# Varying a minibinder against a DUF2087 domain protein

The target is a DUF2087 domain-containing protein from Actinomycetes; the sequence used here may represent a single domain of it.

Target sequence: MVEGPLTESERREVLRACMADGRITAIPVRRAARLVLLDQVARAFEPGVRYSEAEVNAVLSGFSANVAVLRRGLVDEGFMERDRTRYWRCGGTVEV

Starting 64-residue minibinder: MSELARRLVAYLRRLAREPGFSEDEREFFRQLVRMLEAGELDPEDVVELRRQLVREVRRHRARQ

Modelled complex:
């Protein structure tokens, strides 16, 4: 769950509208919906692992050709952090 | 900047002026313009981004 007004049902609807067969078919323009999508994408990254940009791009290319938009969104919205050479997951839903 | 990127920038700028989008949505369009003008997207990414934006805008308008 990303922002307060989205229910679990609304979250499922966003993902259904924006993804097919594990791939992103649309990037939502509404921030609340886009955060749902970014949270889903962030789950592909293992917490505690540091990735090069090439490794991040490889993971993201499985979701969409719009790798740069996704990568920037993950950092800007706090799902991942970076330094000059590495990225790492720092937010989003954690599987326990 | 490629011809496709220039056309996408123009499209995004028009969307940012339309009354059917919230300020949050308009800011997203402006962010994409900044990325395109900075050369952050490869030509293949620009093609896919445009395709996805057109689809999403169509879906958005249908909800209005």
């Amino acid at each position: 769950m990303v922002e307060g007004p989205l229910t679990e049902s609304e979250r499922r609807e966003v993902l259904r509208a924006c993804m097919a067969d594990g791939r992103i078919t649309a990037i939502p323009v509404r921030r609340a919906a886009r955060l749902v999508l970014l949270d889903q994408v962030a789950r592909a990254f293992e917490p505690g692992v540091r990735y090069s940009e090439a490794e991040v791009n490889a993971v993201l290319s499985g979701f969409s050709a719009n790798v740069a938009v996704l990568r920037r969104g993950l950092v800007d919205e706090g799902f991942m952090e970076r330094d000059r050479t590495r990225y790492w997951r720092c937010g989003g839903t954690v599987e326990v | 900047m490629s011809e496709l990127a220039r056309r996408l920038v123009a499209y995004l700028r028009r969307l940012a002026r339309e009354p059917g989008f919230s300020e949050d949505e308009r800011e997203f369009f402006r962010q994409l313009v900044r990325m395109l003008e900075a050369g952050e997207l490869d030509p293949e990414d620009v093609v896919e981004l445009r395709r996805q934006l057109v689809r999403e805008v169509r879906r958005h308008r249908a909800r209005q």

The site includes two target loops, Ile24 to Arg30 and Ser64 to Asn66, and helical residues such as Arg34, Ala68, Val69, Arg72 and Asp76. The binder meets this mixed nonpolar and polar surface mainly through its second and third helices.

Nothing here has been assayed: all structures and effects on binding are a model's predictions. Each variant makes one change to the reference, the best binder so far, which is initially the starting design.

## Glu56Ile

Against the reference, Glu56Ile is predicted to give a far poorer binder. Glu56, in the binder's third helix, rests against target Pro28 and Val29. Isoleucine might seem a natural partner for these nonpolar residues, yet the variant cannot be placed reliably on the target. The position may need a polar group.

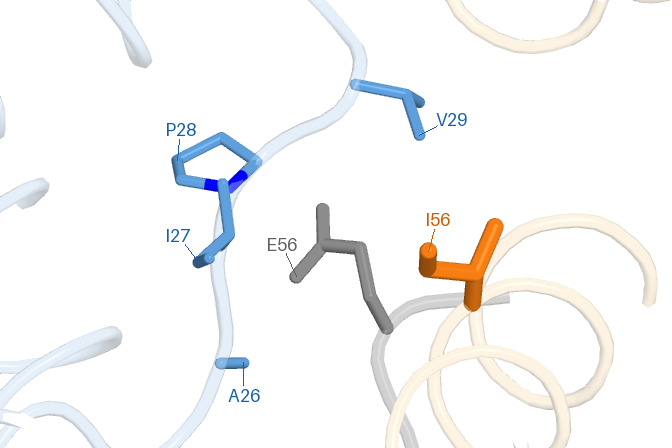
Glu56Ile beside target Ala26 to Val29, with the old side chain gray, the new one orange and target residues blue. Each close-up shows one of several predicted models, with close polar atoms joined by dashes; the text follows the consensus of the predictions, so the two can differ.

## Arg59Met

If Arg59Met is engineered into the binder, the target is expected to find it an essentially unchanged partner. Arg59, in the third helix, only grazes target Ala17, and methionine makes no lasting contact. Little appears to be lost or gained, and the reference stands.

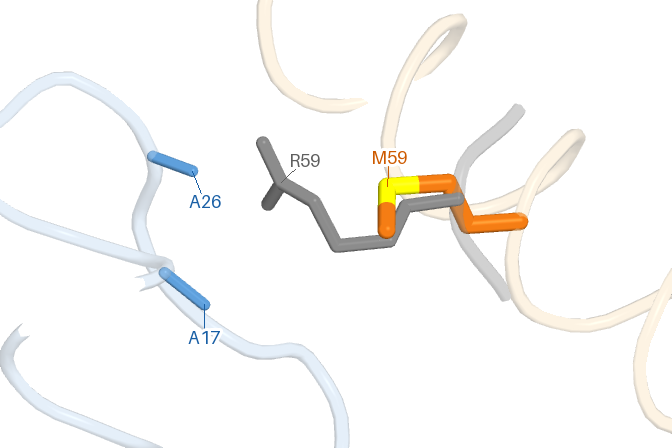
Arg59Met with target Ala17 and Ala26.

## Glu56Leu

The Glu56Leu variant greatly underperforms the reference in prediction. Glutamate's packing against target Pro28 and Val29 gives way to an uncertain binding arrangement. Leucine suits helices better than isoleucine does, so isoleucine's branching near the backbone is unlikely to be the whole problem at this position.

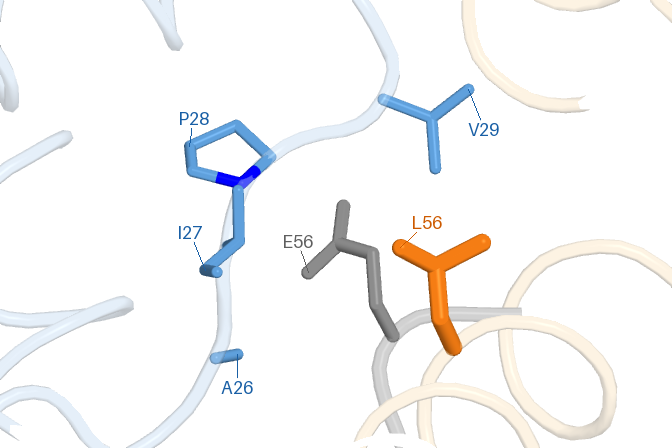
Glu56Leu beside target Ala26 to Val29.

## Phe28Trp

With the reference as the baseline, Phe28Trp lowers predicted affinity. Phe28, in the binder's second helix, lies against target Ile27, Val29 and Arg34. Tryptophan keeps Arg34 but exchanges the loop contacts for Val69. Binder Phe21 gains contact with target Val29, while binder Gln31 loses its hydrogen bond to target Asp76. The larger ring probably shifts how the helix sits.

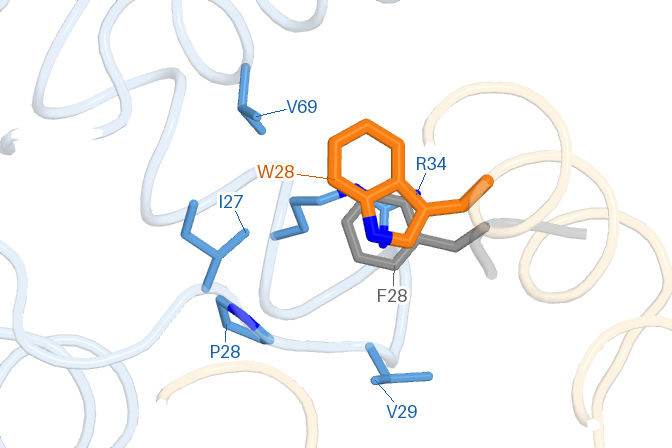
Phe28Trp among target Ile27, Pro28, Val29, Arg34 and Val69.

## Glu25Trp

The model indicates that Glu25Trp weakens the interface. Glu25, in the second helix, contacts target Val29 and Arg30, where its negative charge may complement the arginine. With tryptophan, no dependable complex emerges. Added bulk, lost charge or both could be responsible.

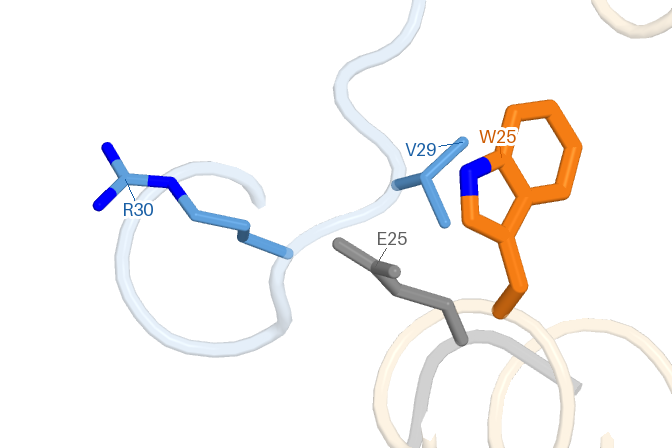
Glu25Trp beside target Val29 and Arg30.

## Gln31Tyr

Compared with the reference, Gln31Tyr is predicted to make a poorer binder. Tyrosine preserves the hydrogen bond from this second-helix position to target Asp76 and adds packing against Arg72 and Asp76. However, binder Leu32 loses contact with target Val69, suggesting that the ring is accommodated at its neighbor's expense.

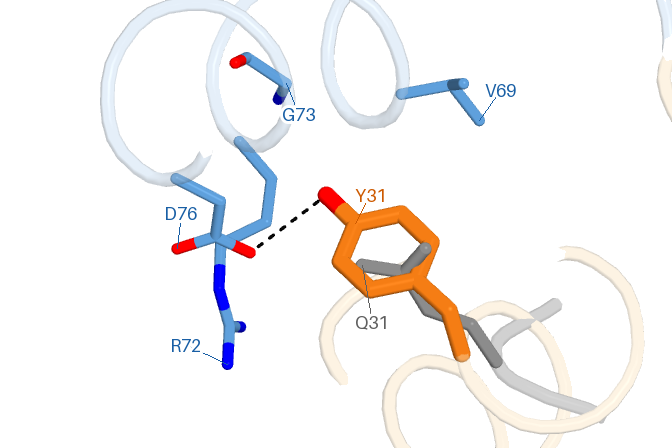
Gln31Tyr with target Val69, Arg72, Gly73 and Asp76.

## Arg55Phe

With Arg55Phe built in, the binder is expected to be about as tight a partner as before. Arg55, in the third helix, brushes target Thr25 and Ala26, whereas phenylalanine settles against Val29. Binder Gln52 and Val54 gain backbone hydrogen bonds with target Ile27, but binder Glu56 loses its packing against target Pro28 and Val29. These effects may cancel, and the change is not kept.

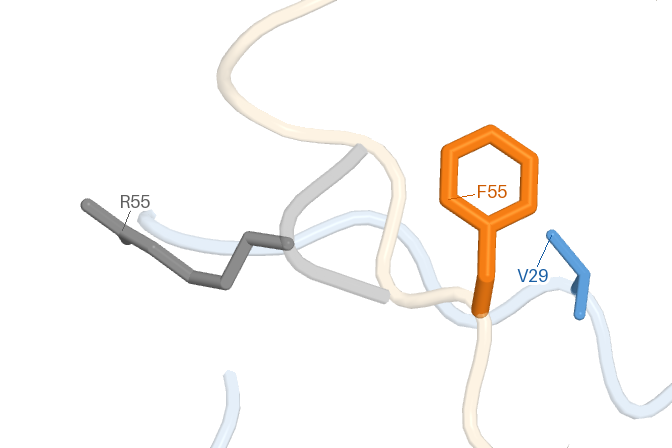
Arg55Phe near target Val29, with the old binder superimposed on the new pose.

## Glu25Asn

In the computed comparison, Glu25Asn falls short of the reference. Asparagine still touches target Val29 and hydrogen-bonds to its backbone, but loses Arg30. Binder Phe21 also reaches Val29, while binder Glu56 trades that residue for target Ala26 and Ile27. Together with the tryptophan result, this suggests that glutamate's charge or flexible reach matters beside Arg30.

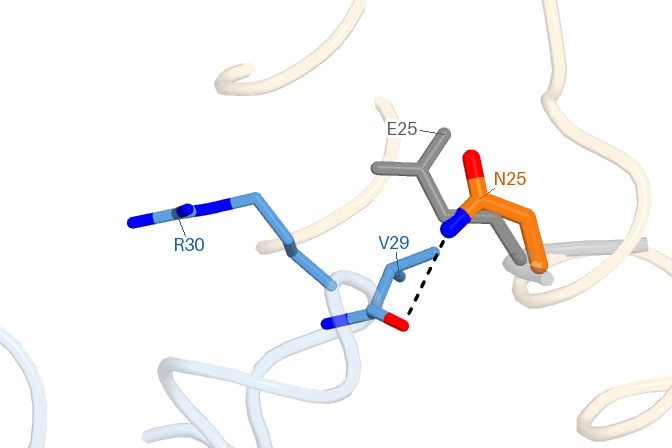
Glu25Asn beside target Val29 and Arg30.

## Glu56Met

Relative to the reference, Glu56Met sharply lowers modelled affinity. Where glutamate lies against target Pro28 and Val29, methionine leaves the binder without a well-defined placement. Since even a flexible, unbranched replacement fares badly, the position seems to disfavor sizeable nonpolar side chains.

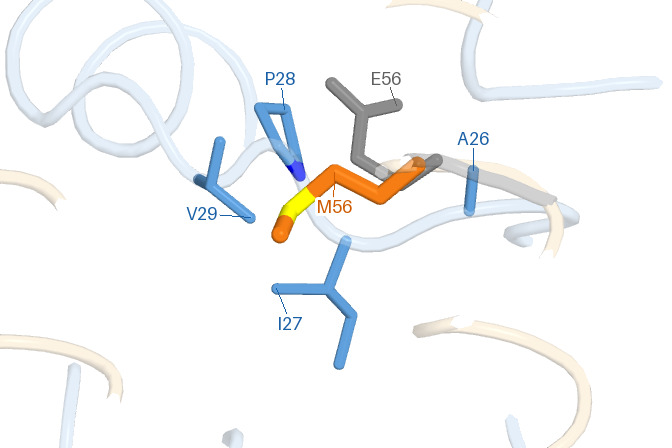
Glu56Met beside target Ala26 to Val29, with the variant superimposed on the earlier design's pose.

## Leu41Arg

According to the model, Leu41Arg greatly weakens the interface. Leu41 sits in a binder loop and only skims target Ala68 and Val69, yet the arginine variant has no convincing docked position. Such marginal contacts do not explain the loss; leucine may support the binder's own fold.

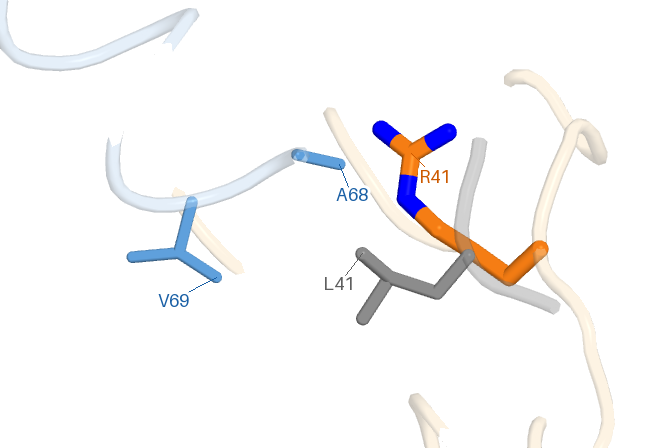
Leu41Arg near target Ala68 and Val69.

## Leu32Arg

Leu32Arg is predicted to leave a much poorer binder than the reference. Leu32, in the second helix, makes a hydrophobic contact with target Val69, and with arginine the binding geometry becomes uncertain. A likely reason is the cost of removing water from a charged group to press it against a nonpolar surface.

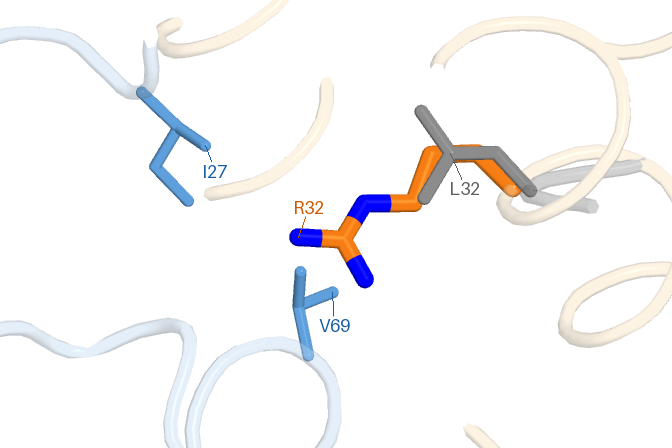
Leu32Arg near target Ile27 and Val69, with the variant superimposed on the earlier design's pose.

## Asp45Glu

If Asp45Glu is introduced, the target is expected to find the binder a far tighter partner. Asp45, in the third helix, scarcely reaches target Ala65 and Asn66. Glutamate hydrogen-bonds to the backbone of target Ala68, and binder Glu44 gains contact with target Ala65.

Ala68 lies near the start of a helix, where free backbone NH groups commonly welcome a carboxylate. The extra methylene probably brings the same charge within reach. This variant becomes the reference, and Glu45 is carried forward.

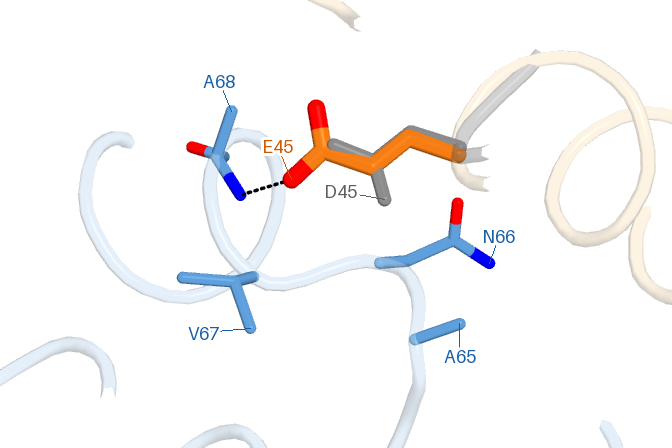
Asp45Glu beside target Ala65 to Ala68.

## Arg55Ser

Arg55Ser roughly matches the new reference in prediction. Arginine's glancing contact with target Thr25 and Ala26 disappears, and serine finds no steady partner. As with phenylalanine, side-chain identity seems to matter little here. Arg55 stays.

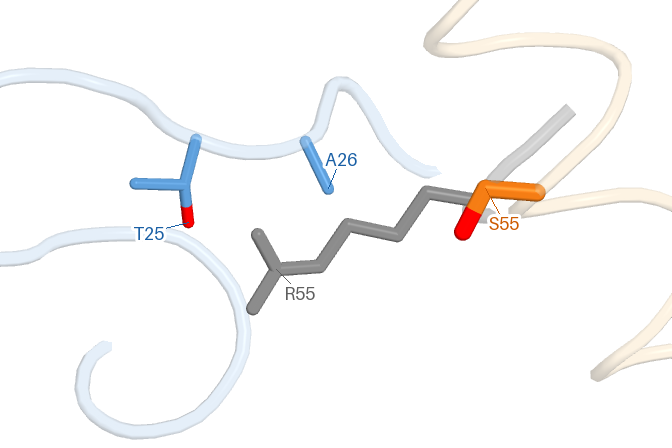
Arg55Ser near target Thr25 and Ala26.

## Phe28Val

Taking the reference as the baseline, Phe28Val greatly lowers predicted affinity. In this reference, phenylalanine presses against target Val29 and Arg34, which valine hardly reaches. A new hydrogen bond from binder Glu56 to the Val29 backbone does not compensate. With both larger and smaller replacements faring worse, phenylalanine appears well sized for the space.

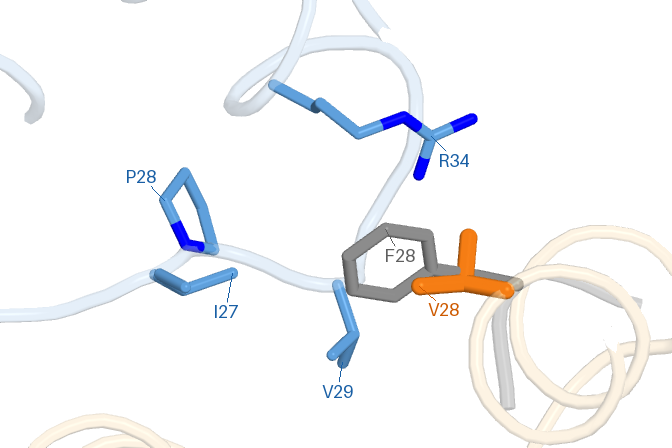
Phe28Val among target Ile27, Pro28, Val29 and Arg34.

## Glu56Ser

The model finds that Glu56Ser strengthens the interface. Glutamate in the reference lies along target Ile27, Pro28 and Val29; serine instead hydrogen-bonds to the Ile27 backbone. Binder Arg59 also gains a hydrogen bond to the backbone of target Ala17.

A small polar side chain plausibly lets the helix approach closely while satisfying the loop backbone, which the nonpolar replacements could not do, although those were tried without Glu45. The variant, Asp45Glu+Glu56Ser, becomes the reference.

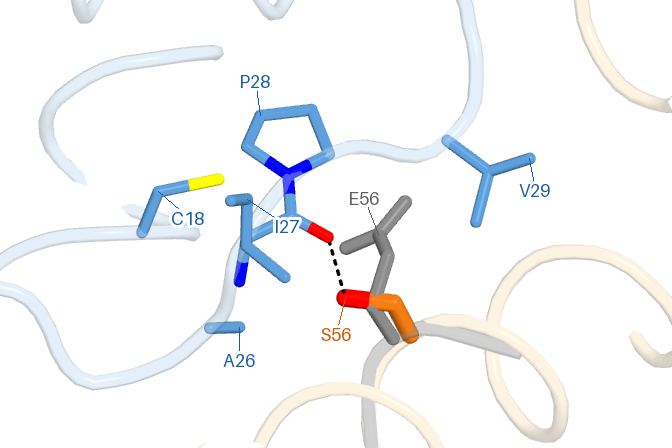
Glu56Ser with target Cys18 and Ala26 to Val29.

## Phe29Tyr

Against the reference, Phe29Tyr is predicted to leave binding about the same. Either ring at this second-helix position contacts target Val29. Binder Arg59 loses its hydrogen bond to target Ala17, and binder Arg63 approaches the like-charged target Arg30, apparently at little net cost. The change is not kept.

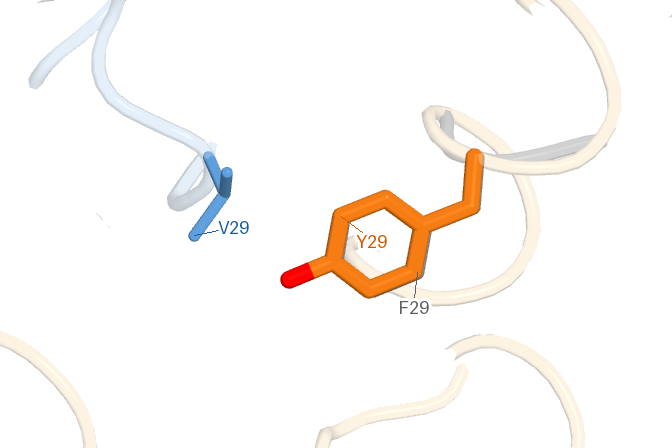
Phe29Tyr beside target Val29.

## The resulting design and what the target favors

The best design is Asp45Glu+Glu56Ser, predicted to be a far better binder than the starting design, with a confidently modelled interface.

Final sequence: MSELARRLVAYLRRLAREPGFSEDEREFFRQLVRMLEAGELDPEEVVELRRQLVRSVRRHRARQ

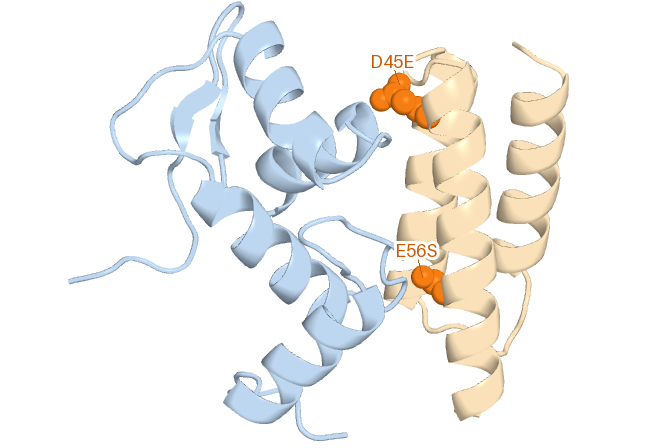
The final complex, with the target pale blue, the binder pale orange and the Asp45Glu+Glu56Ser side chains as orange spheres.

Along the binder's second helix, the predictions favor closely fitted nonpolar groups: Phe28 against target Ile27, Val29 and Arg34, and Leu32 against target Val69. Around them, they favor Glu25 beside target Arg30 and Gln31 bonded to target Asp76. Binder position 29 accepts phenylalanine or tyrosine.

Along the third helix, they favor polar side chains of suitable length to meet the target's backbone. In the final model, Glu45 bonds to target Val67 and Ala68, Ser56 to target Ile27, and Arg59 to target Ala17, while binder position 55 appears tolerant. Other binder contacts remain untested, including Met35 packing, the Glu40 salt bridge to target Arg72, and Gln52 hydrogen bonds to target Ile24, Ser64 and Asn66.

The predictions argue against giving the binder a bulky nonpolar residue at 56, arginine at 32 or 41, tyrosine at 31, a much smaller or larger side chain at 28, or a neutral replacement at 25.